Side-chain replacements in a minibinder against a cyanobacterial response regulator

The most distinctive residue of this site was a phenylalanine on a target helix, with aliphatic side chains beside it and charged ones to either side. The target was a response regulator receiver protein from Cyanophyceae, and the binder was a helical miniprotein of 67 residues. Every structure and binding effect described here was predicted by computation, not measured.

Target sequence: MSSYTNRCILVIDDEPDLCSIVKFTLERLKSWKILTAESAQAGLMQAETQQPDVILLDLSLYGEDRLTMLQSLKTNPTTQSIPVILFTATDPSDDSLGFDPSEFVGVILKPFNVLQLGEQIIEQLGW

Starting binder: MSKAERFARTFERGGMYIPENAEEEREQAEVYKEFFMEELGLSEEEAAREAEELIRLLREIRRRRNQ

Co-folded model of the target and the binder:
């Protein structure tokens, strides 16, 4: 049985229906505050202004912008301490993808179980 | 089918599991309903409404992917 406290999660994903599902399930199952951003620029802005406890960063099919986004989060003093979980269909441990493993704390691969997403987040962050 | 087997089946059907037809939608809705009753203490009717809303969101994703 997982233990958790009220948390704020920022989801950065340009698919609005996915954002709606994540918001629907986590708010109901965990009572977390879920913020969503559908672009890299909106995501960086919200990370700075809202200071979420974790960022779920979807890297599916955004090309080179995904590396830039992650690097931007980790080079900005205002956001660099916010843990990032990658939320992606592609295993970032594949060296050909160019991800620096020090820039994220975990990975949630797609496919994922919508009912267990909160538990996966808790496990990866130690909450 | 046990609760754990239902969750594993939902996971294995490909990510954010998108039911492909009405039979899969009904099966998935039952898994969600049972989960909402157990985890949130909802009545059967409340849990069914929440489960159907989640299915509706998943169906909309399928619709958009097929465009």
């Amino acid at each position: 049985m997982s233990s958790y406290t009220n948390r704020c999660i920022l989801v950065i994903d340009d698919e609005p229906d996915l954002c709606s599902i994540v918001k629907f399930t986590l708010e109901r199952l965990k009572s977390w505050k879920i913020l969503t951003a559908e672009s890299a620029q909106a995501g960086l802005m919200q990370a700075e202004t809202q200071q979420p406890d974790v960022i779920l960063l979807d890297l599916s099919l955004y090309g080179e912008d995904r590396l830039t986004m992650l690097q931007s989060l980790k080079t900005n003093p205002t956001t660099q301490s916010i843990p990032v979980i990658l939320f992606t269909a592609t295993d970032p441990s594949d060296d050909s993808l160019g991800f620096d493993p020090s820039e994220f704390v975990g990975v949630i691969l797609k496919p994922f179980n919508v009912l267990q997403l909160g538990e996966q987040i808790i496990e990866q962050l130690g909450w | 089918m046990s609760k754990a087997e239902r969750f594993a089946r939902t996971f294995e059907r490909g990510g954010m599991y998108i039911p492909e037809n009405a039979e899969e939608e009904r099966e998935q809705a039952e898994v969600y309903k049972e989960f909402f009753m157990e985890e949130l203490g909802l009545s059967e009717e409340e849990a069914a409404r929440e489960a159907e809303e989640l299915i509706r969101l998943l169906r909309e994703i399928r619709r958009r992917r097929n465009q």

At the start, the binder's third helix laid Glu53, Leu54, Leu57, Leu58 and Ile61 over the surface around target Ile21 and that phenylalanine, Phe24. Salt bridges flanked this row, from binder Glu50 to target Arg28 and from binder Arg64 to target Asp17. The second helix brought Tyr32, Phe35, Phe36 and Leu40 to the patch around target Leu29 and Leu115. Each trial began from the best design so far, called the parent, and was compared with it.

Trial 1. Our model suggested that Gly14Ser with Leu57Phe did not appreciably affect recognition of the target. In the binder's loop, Gly14 had grazed target Pro111, whereas serine made a backbone hydrogen bond to target Lys110. On the third helix, Phe57 lost leucine's hold on target Ser20, Ile21 and Phe24. The binder adopted a different pose, perhaps because the ring fitted poorly in leucine's place. The parent was kept.

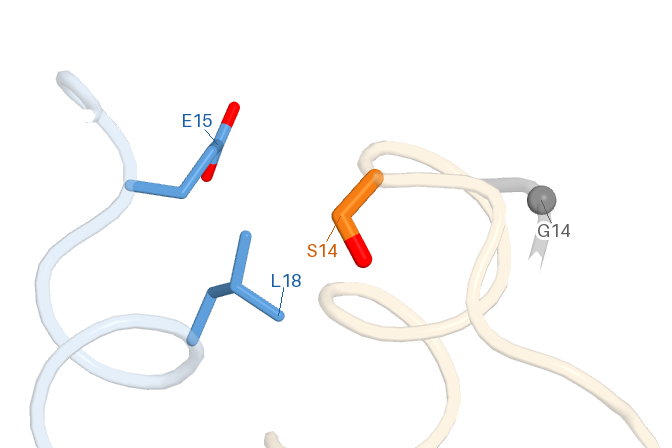
Gly14Ser near target Glu15 and Leu18, with the old binder overlaid on the new pose, the old side chain in gray, the new one in orange and target residues in blue. Each close-up shows one of several predicted models, with close polar atoms joined by dashes; the discussion ignores those that don't recur across predictions.

Trial 2. Once Phe36Asp, Leu40Ile and Ile61Met were made, the predicted interaction remained about as strong as the parent's. Both second-helix positions left target Leu29: Asp36 hydrogen-bonded to target Asn113, and Ile40 found no lasting partner. Binder Met61 lay against target Ser20, Ile21 and Phe24, where isoleucine had met Asp17 and Ile21. This was another way of docking, and it was not carried forward.

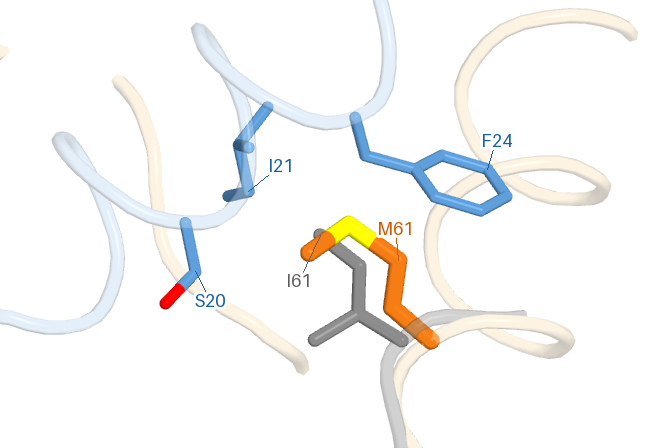
Ile61Met with target Ser20, Ile21 and Phe24, the old binder overlaid on the new pose.

Trial 3. The predicted affinity of the Phe7His and Arg64Leu variant stayed roughly level with the parent's. Position 7, on the first helix, remained out of steady contact. Leucine at 64 could not keep the salt bridge to target Asp17 and only brushed it, while binder Phe11 gained a backbone hydrogen bond to target Asn113. The gain may have offset the loss, or that bridge may have contributed little. Neither replacement was kept.

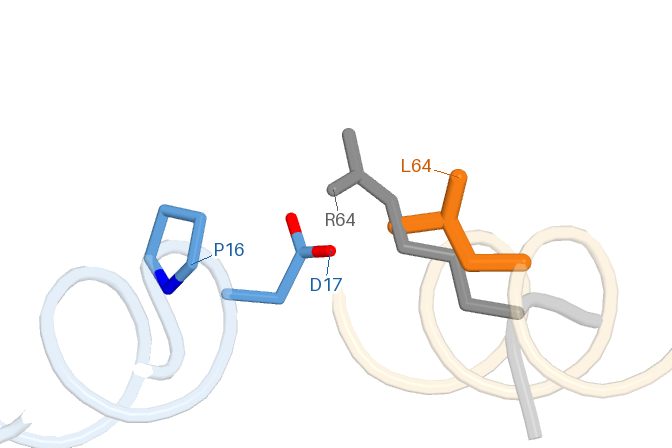
Arg64Leu beside target Pro16 and Asp17.

Trial 4. When Gly14Tyr and Phe36Val were introduced, the computed verdict for binding was essentially no change. The new loop tyrosine skimmed target Pro111 through Val114, reaching further than glycine but settling nowhere. The smaller Val36 kept only a trace of phenylalanine's contact with target Leu29, and the pose shifted. The parent stayed.

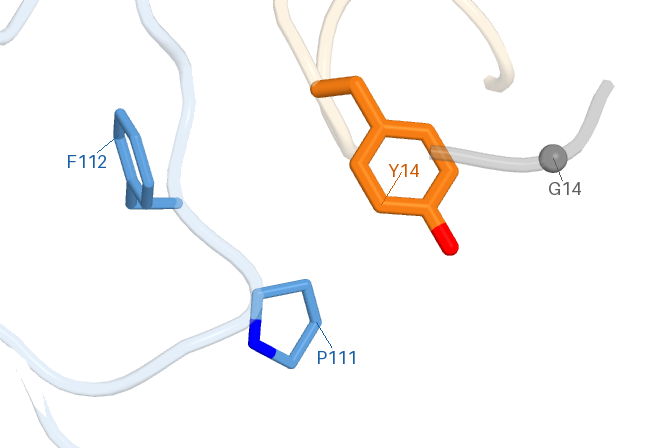
Gly14Tyr with target Pro111 and Phe112, the old binder superposed on the new pose.

Trial 5. I'd call Phe11Ser, Gly14Glu and Arg64Tyr together neutral for predicted binding. Binder Phe11 and Gly14 had lightly touched target Asn113 and Pro111, respectively, and Arg64 had paired with target Asp17. None of the new residues held a contact. Losing that salt bridge again without an evident cost suggested it was dispensable here. These replacements were set aside.

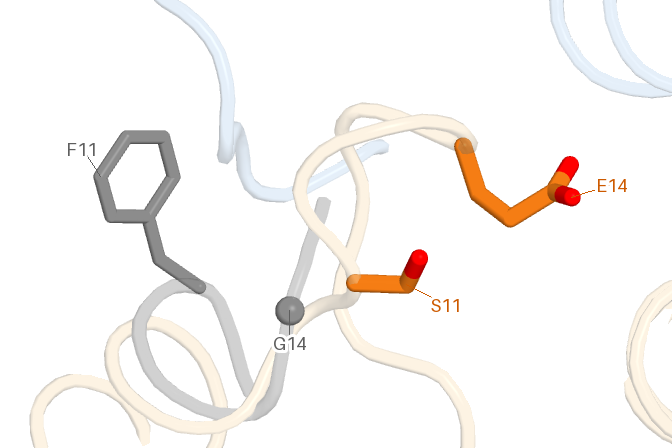
Phe11Ser and Gly14Glu, with the old binder overlaid on the new pose and no target residue near enough to draw.

Trial 6. Our model suggested that Phe36Tyr, Glu53Gln and Leu54Val together hindered recognition of the target. In the parent, Phe36 had rested on target Leu29, Glu53 on target Phe24, and Leu54 on target Ile21 and Phe24. The variant could not be placed reliably. Valine is shorter than leucine and less suited to a helix, so it may have loosened the central packing, but its effect was not isolated. The variant was dropped.

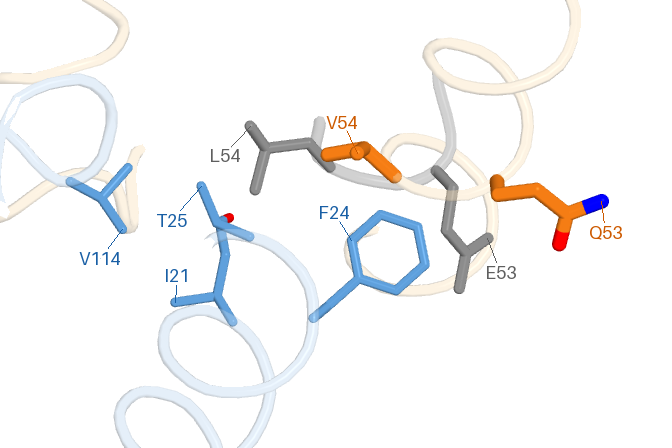
Leu54Val and Glu53Gln with target Ile21, Phe24, Thr25 and Val114.

Trial 7. With Thr10Ser and Phe35Tyr in place, the modelled interaction was preserved at about the parent's level. Binder position 10 had no regular partner before or after. Tyr35 kept the ring's contacts with target Leu29 and Leu115 and added a hydrogen bond to the latter's backbone. Such a bond may do little more than repay the cost of taking a hydroxyl out of water. The parent was retained.

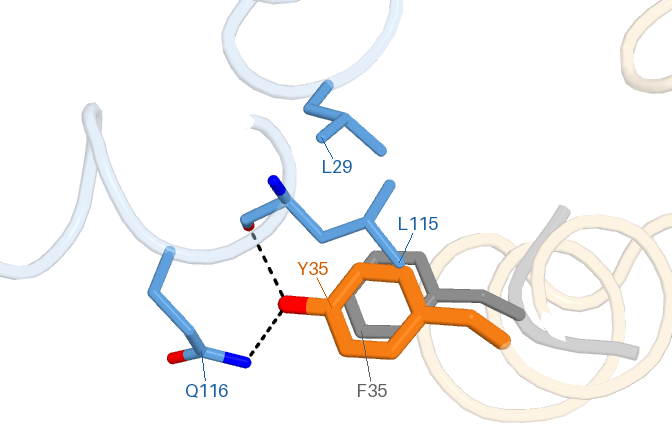
Phe35Tyr with target Leu29, Leu115 and Gln116.

Trial 8. The variant carrying Phe35Tyr, Glu53Phe and Ile61Phe had an expected affinity close to the parent's. Each position kept its target partners: Leu29 and Leu115 for 35, Phe24 for 53, and Asp17 and Ile21 for 61. The two new rings on the third helix apparently fitted but reached nothing new. None of the three was adopted.

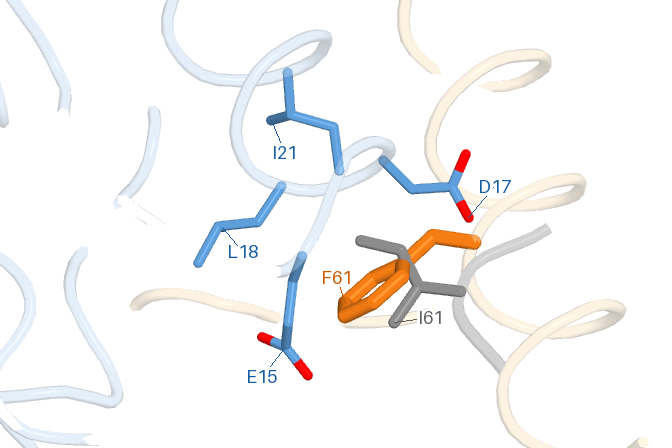
Ile61Phe among target Glu15, Asp17, Leu18 and Ile21.

Trial 9. When Phe11Ile and Phe36Leu went in, the predicted verdict was no real change in binding. Binder position 11 lost its slight contact with target Asn113, and position 36 came away from target Leu29. The binder docked differently, so the tie did not show that leucine could do phenylalanine's job in the original arrangement. The parent stood.

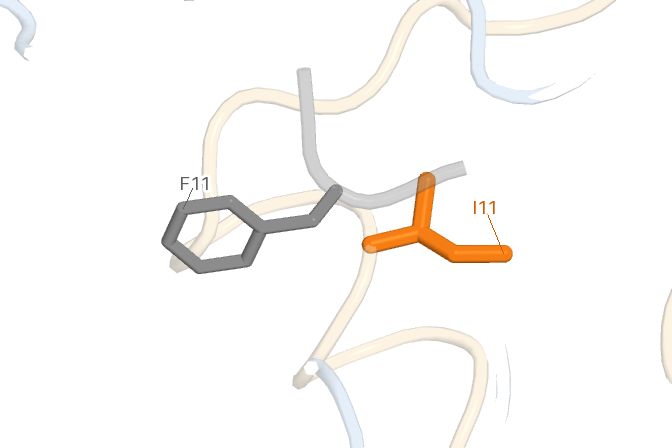
Phe11Ile, with the old binder superposed on the new pose and no target residue within drawing range.

Trial 10. I'd call Phe36Gln with Leu40Phe neutral for modelled binding. The polar Gln36 made only glancing contact with target Leu29, which phenylalanine had covered. Binder Phe40 lay against that leucine but lost the old contact with target Arg28, and the pose shifted. One ring may have partly stood in for the other. The pair was not kept.

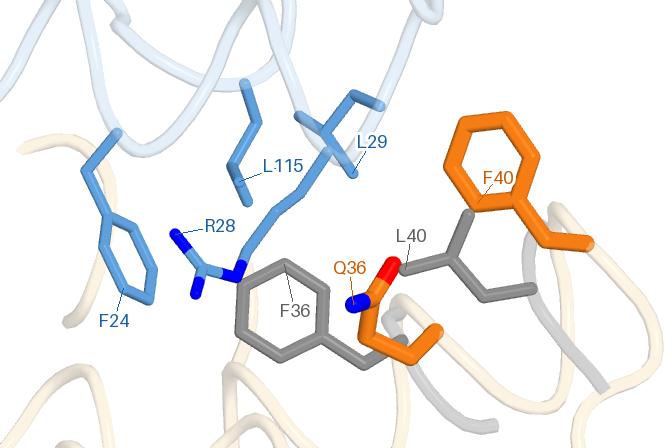
Leu40Phe and Phe36Gln with target Phe24, Arg28, Leu29 and Leu115.

Trial 11. Our model suggested that Phe36Pro, Leu58His and Arg65Lys together weakened recognition. The original residues had met target Leu29, Ile21 and, faintly, Glu15, respectively; the variant gave no dependable arrangement. Proline could have disrupted the second helix, and histidine would have brought polar atoms to a hydrophobic contact. Either was a plausible cause, and the variant was discarded.

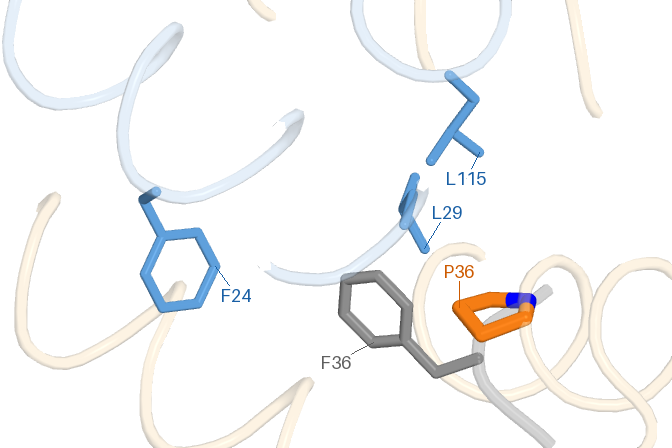
Phe36Pro with target Phe24, Leu29 and Leu115.

Trial 12. Once Phe11Leu and Phe36Leu were made, the predicted interaction was undermined. Binder Phe11 had brushed target Asn113 and binder Phe36 had covered target Leu29, but now no docking could be trusted. This variant differed from the neutral one in trial 9 only in having leucine rather than isoleucine at 11, and the contacts did not explain why that mattered. The parent remained.

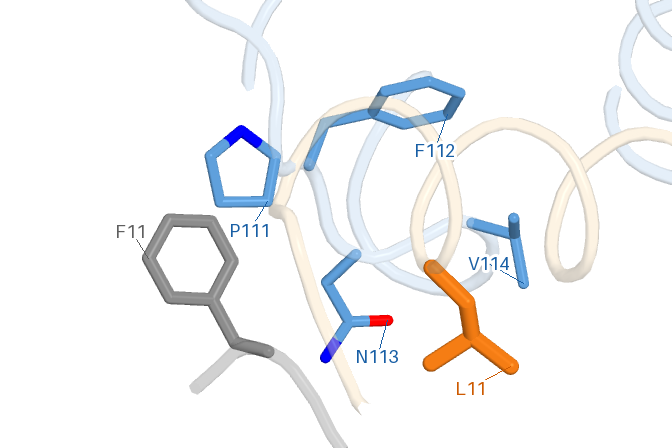
Phe11Leu near target Pro111, Phe112, Asn113 and Val114, the variant overlaid on the parent's pose.

Trial 13. The computed affinity of the Phe11Val and Glu53His variant stayed about level with the parent's. Val11 kept the light touch on target Asn113, and His53 leaned on target Phe24 as glutamate had. Binder Glu50 also gained contact with that ring. Glutamate, phenylalanine and histidine had now all served at 53, suggesting a permissive position. Nothing was carried forward.

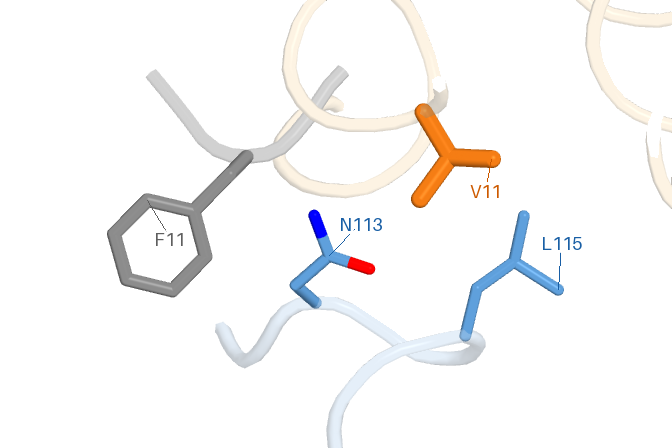
Phe11Val with target Asn113 and Leu115, the old binder overlaid on the new pose.

Trial 14. When Phe7Tyr and Glu60Arg were introduced, the verdict for predicted binding was improvement. Position 7 still had no steady target partner. On the third helix, Glu60 had lacked one too, but arginine lay against target Asp17 and formed a salt bridge. Exchanging a negative charge for a long, positive side chain near that acid was the likelier cause, although the replacements were not tested separately. Both entered the new parent.

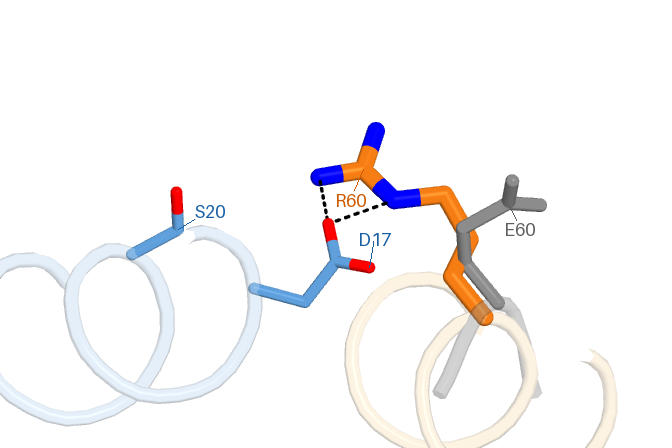
Glu60Arg with target Asp17 and Ser20.

Trial 15. I'd call Tyr32His with Arg60Glu a heavy loser for predicted binding. Binder Tyr32 had rested on target Leu115 and binder Arg60 had paired with target Asp17; the variant had no reliable placement. Restoring glutamate removed the favorable charge, but the starting design had docked with glutamate there. The smaller, more polar histidine therefore probably added to the damage. The parent kept Tyr32 and Arg60.

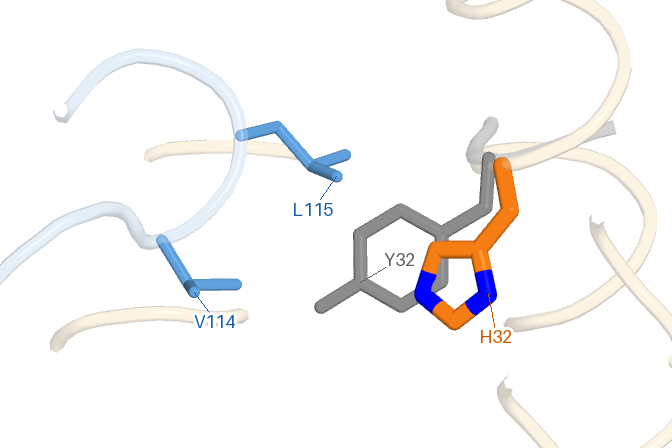
Tyr32His beside target Val114 and Leu115.

Trial 16. Our model suggested that Ala4Asn, Tyr17Gln and Arg64Lys left recognition much as it was. Binder positions 4, in the first helix, and 17, in the loop, stayed clear of lasting contact. Lys64 only skirted target Glu15, Pro16 and Asp17, giving up arginine's salt bridge, and binder Phe11 lost its packing against target Asn113. Again the bridge from 64 seemed expendable. The parent was unchanged.

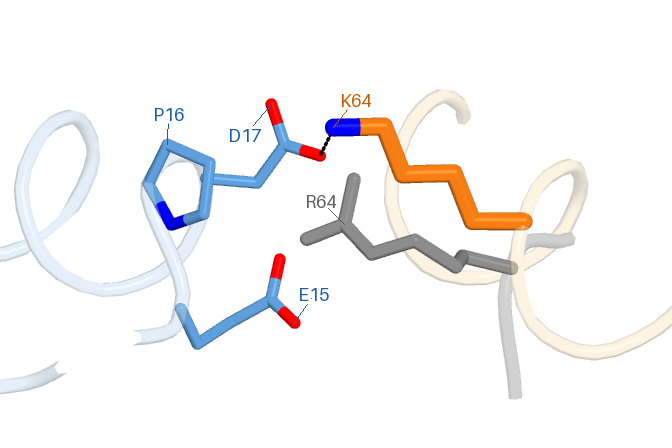
Arg64Lys near target Glu15, Pro16 and Asp17.

Trial 17. Once Phe35Gln and Glu50Ile were made, the modelled interaction was severely undermined. Binder Phe35 had spanned target Leu29 and Leu115, and binder Glu50 had formed a salt bridge with target Arg28. No convincing complex emerged. A polar amide facing two leucines and a hydrocarbon facing an arginine both looked like mismatches, but their shares of the loss could not be separated. Both were rejected.

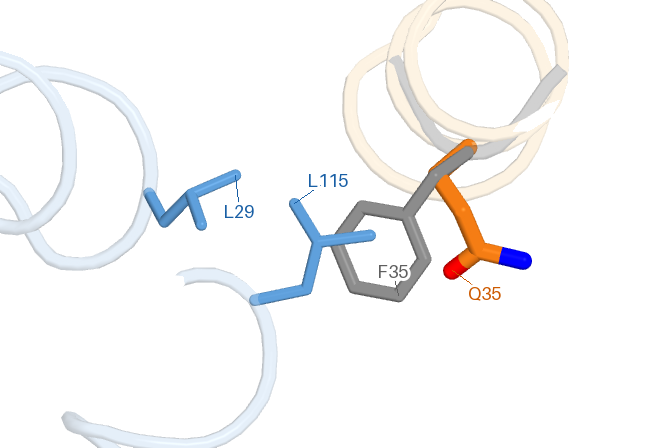
Phe35Gln with target Leu29 and Leu115, the variant superposed on the parent's pose.

Trial 18. The expected affinity of the Phe11His and Tyr32Phe variant stayed near the parent's. In this parent Phe11 lay against target Asn113 and Leu115, whereas histidine merely grazed Asn113. Binder Phe32 kept target Leu115 and added Val114. Taken with trial 15, this suggested that the large hydrophobic ring at 32 mattered more than its hydroxyl. The parent was retained.

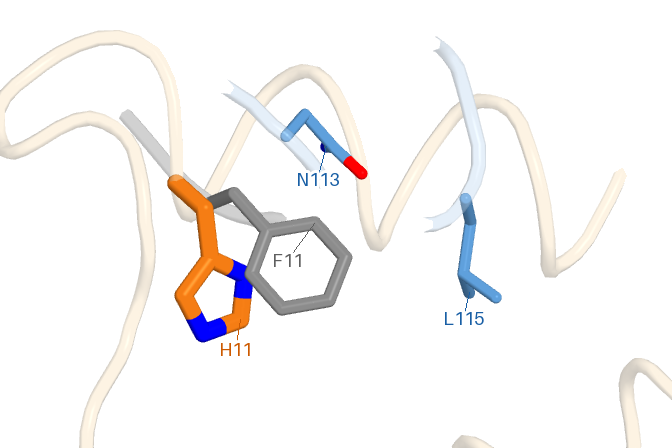
Phe11His with target Asn113 and Leu115.

Trial 19. When Val31Ile, Leu58Tyr and Ile61Leu were introduced, the computed verdict for binding was a large improvement. On the second helix, Ile31 just reached target Leu115, where valine had made no steady contact. On the third, Tyr58 kept target Ile21 and extended to Val114, while Leu61 kept target Asp17 and Ile21 and added Glu15 and Leu18. Binder Glu50 gained packing against target Arg28, although binder Phe11 and Leu54 lost theirs against target Leu115 and Thr25, respectively. Fuller coverage around target Ile21 was a plausible explanation, but no single replacement could be credited. All three were kept.

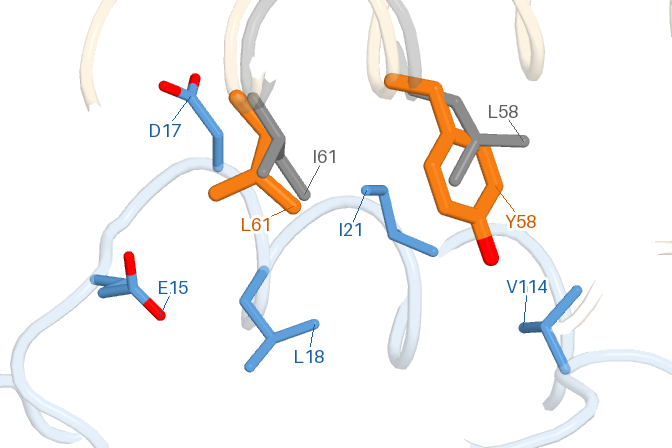
Ile61Leu and Leu58Tyr with target Glu15, Asp17, Leu18, Ile21 and Val114.

The best design overall came from trial 19 and carried Phe7Tyr, Val31Ile, Leu58Tyr, Glu60Arg and Ile61Leu. Its predicted binding was far better than the starting design's, and its interface was modelled with confidence.

Final binder: MSKAERYARTFERGGMYIPENAEEEREQAEIYKEFFMEELGLSEEEAAREAEELIRLYRRLRRRRNQ

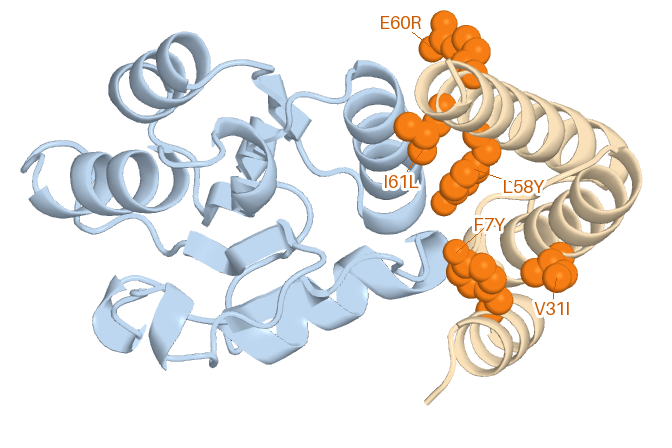
The whole final complex, with the target in pale blue, the binder in pale orange and side chains that differ from the start as orange spheres.

For this target, the predictions favored a hydrophobic helix face over target Ile21 and Phe24, supplied by binder Leu54, Leu57, Tyr58 and Leu61. They also favored a second hydrophobic group over target Leu29, Val114 and Leu115: phenylalanine or tyrosine at binder positions 32 and 35, supported by Phe36 and Leu40. In the final complex, binder Met16 also covered the target loop from Pro111 to Asn113.

Around that core, the predictions favored complementary charges. Binder Arg60 and Arg64 paired with target Asp17, binder Arg65 with target Glu15, and binder Glu50 with target Arg28. Arginine at 60 accompanied a predicted gain, whereas arginine at 64 was repeatedly replaced without evident cost.

The changes to avoid were inferred from combined replacements, so each remained only a suspect: smaller polar residues at binder positions 32 and 35, histidine at 58, valine at 54, proline in the second helix, an acid at 60 and loss of the acid at 50. Phe36 also deserved caution, since every variant that replaced it either moved on the target or could not be placed reliably.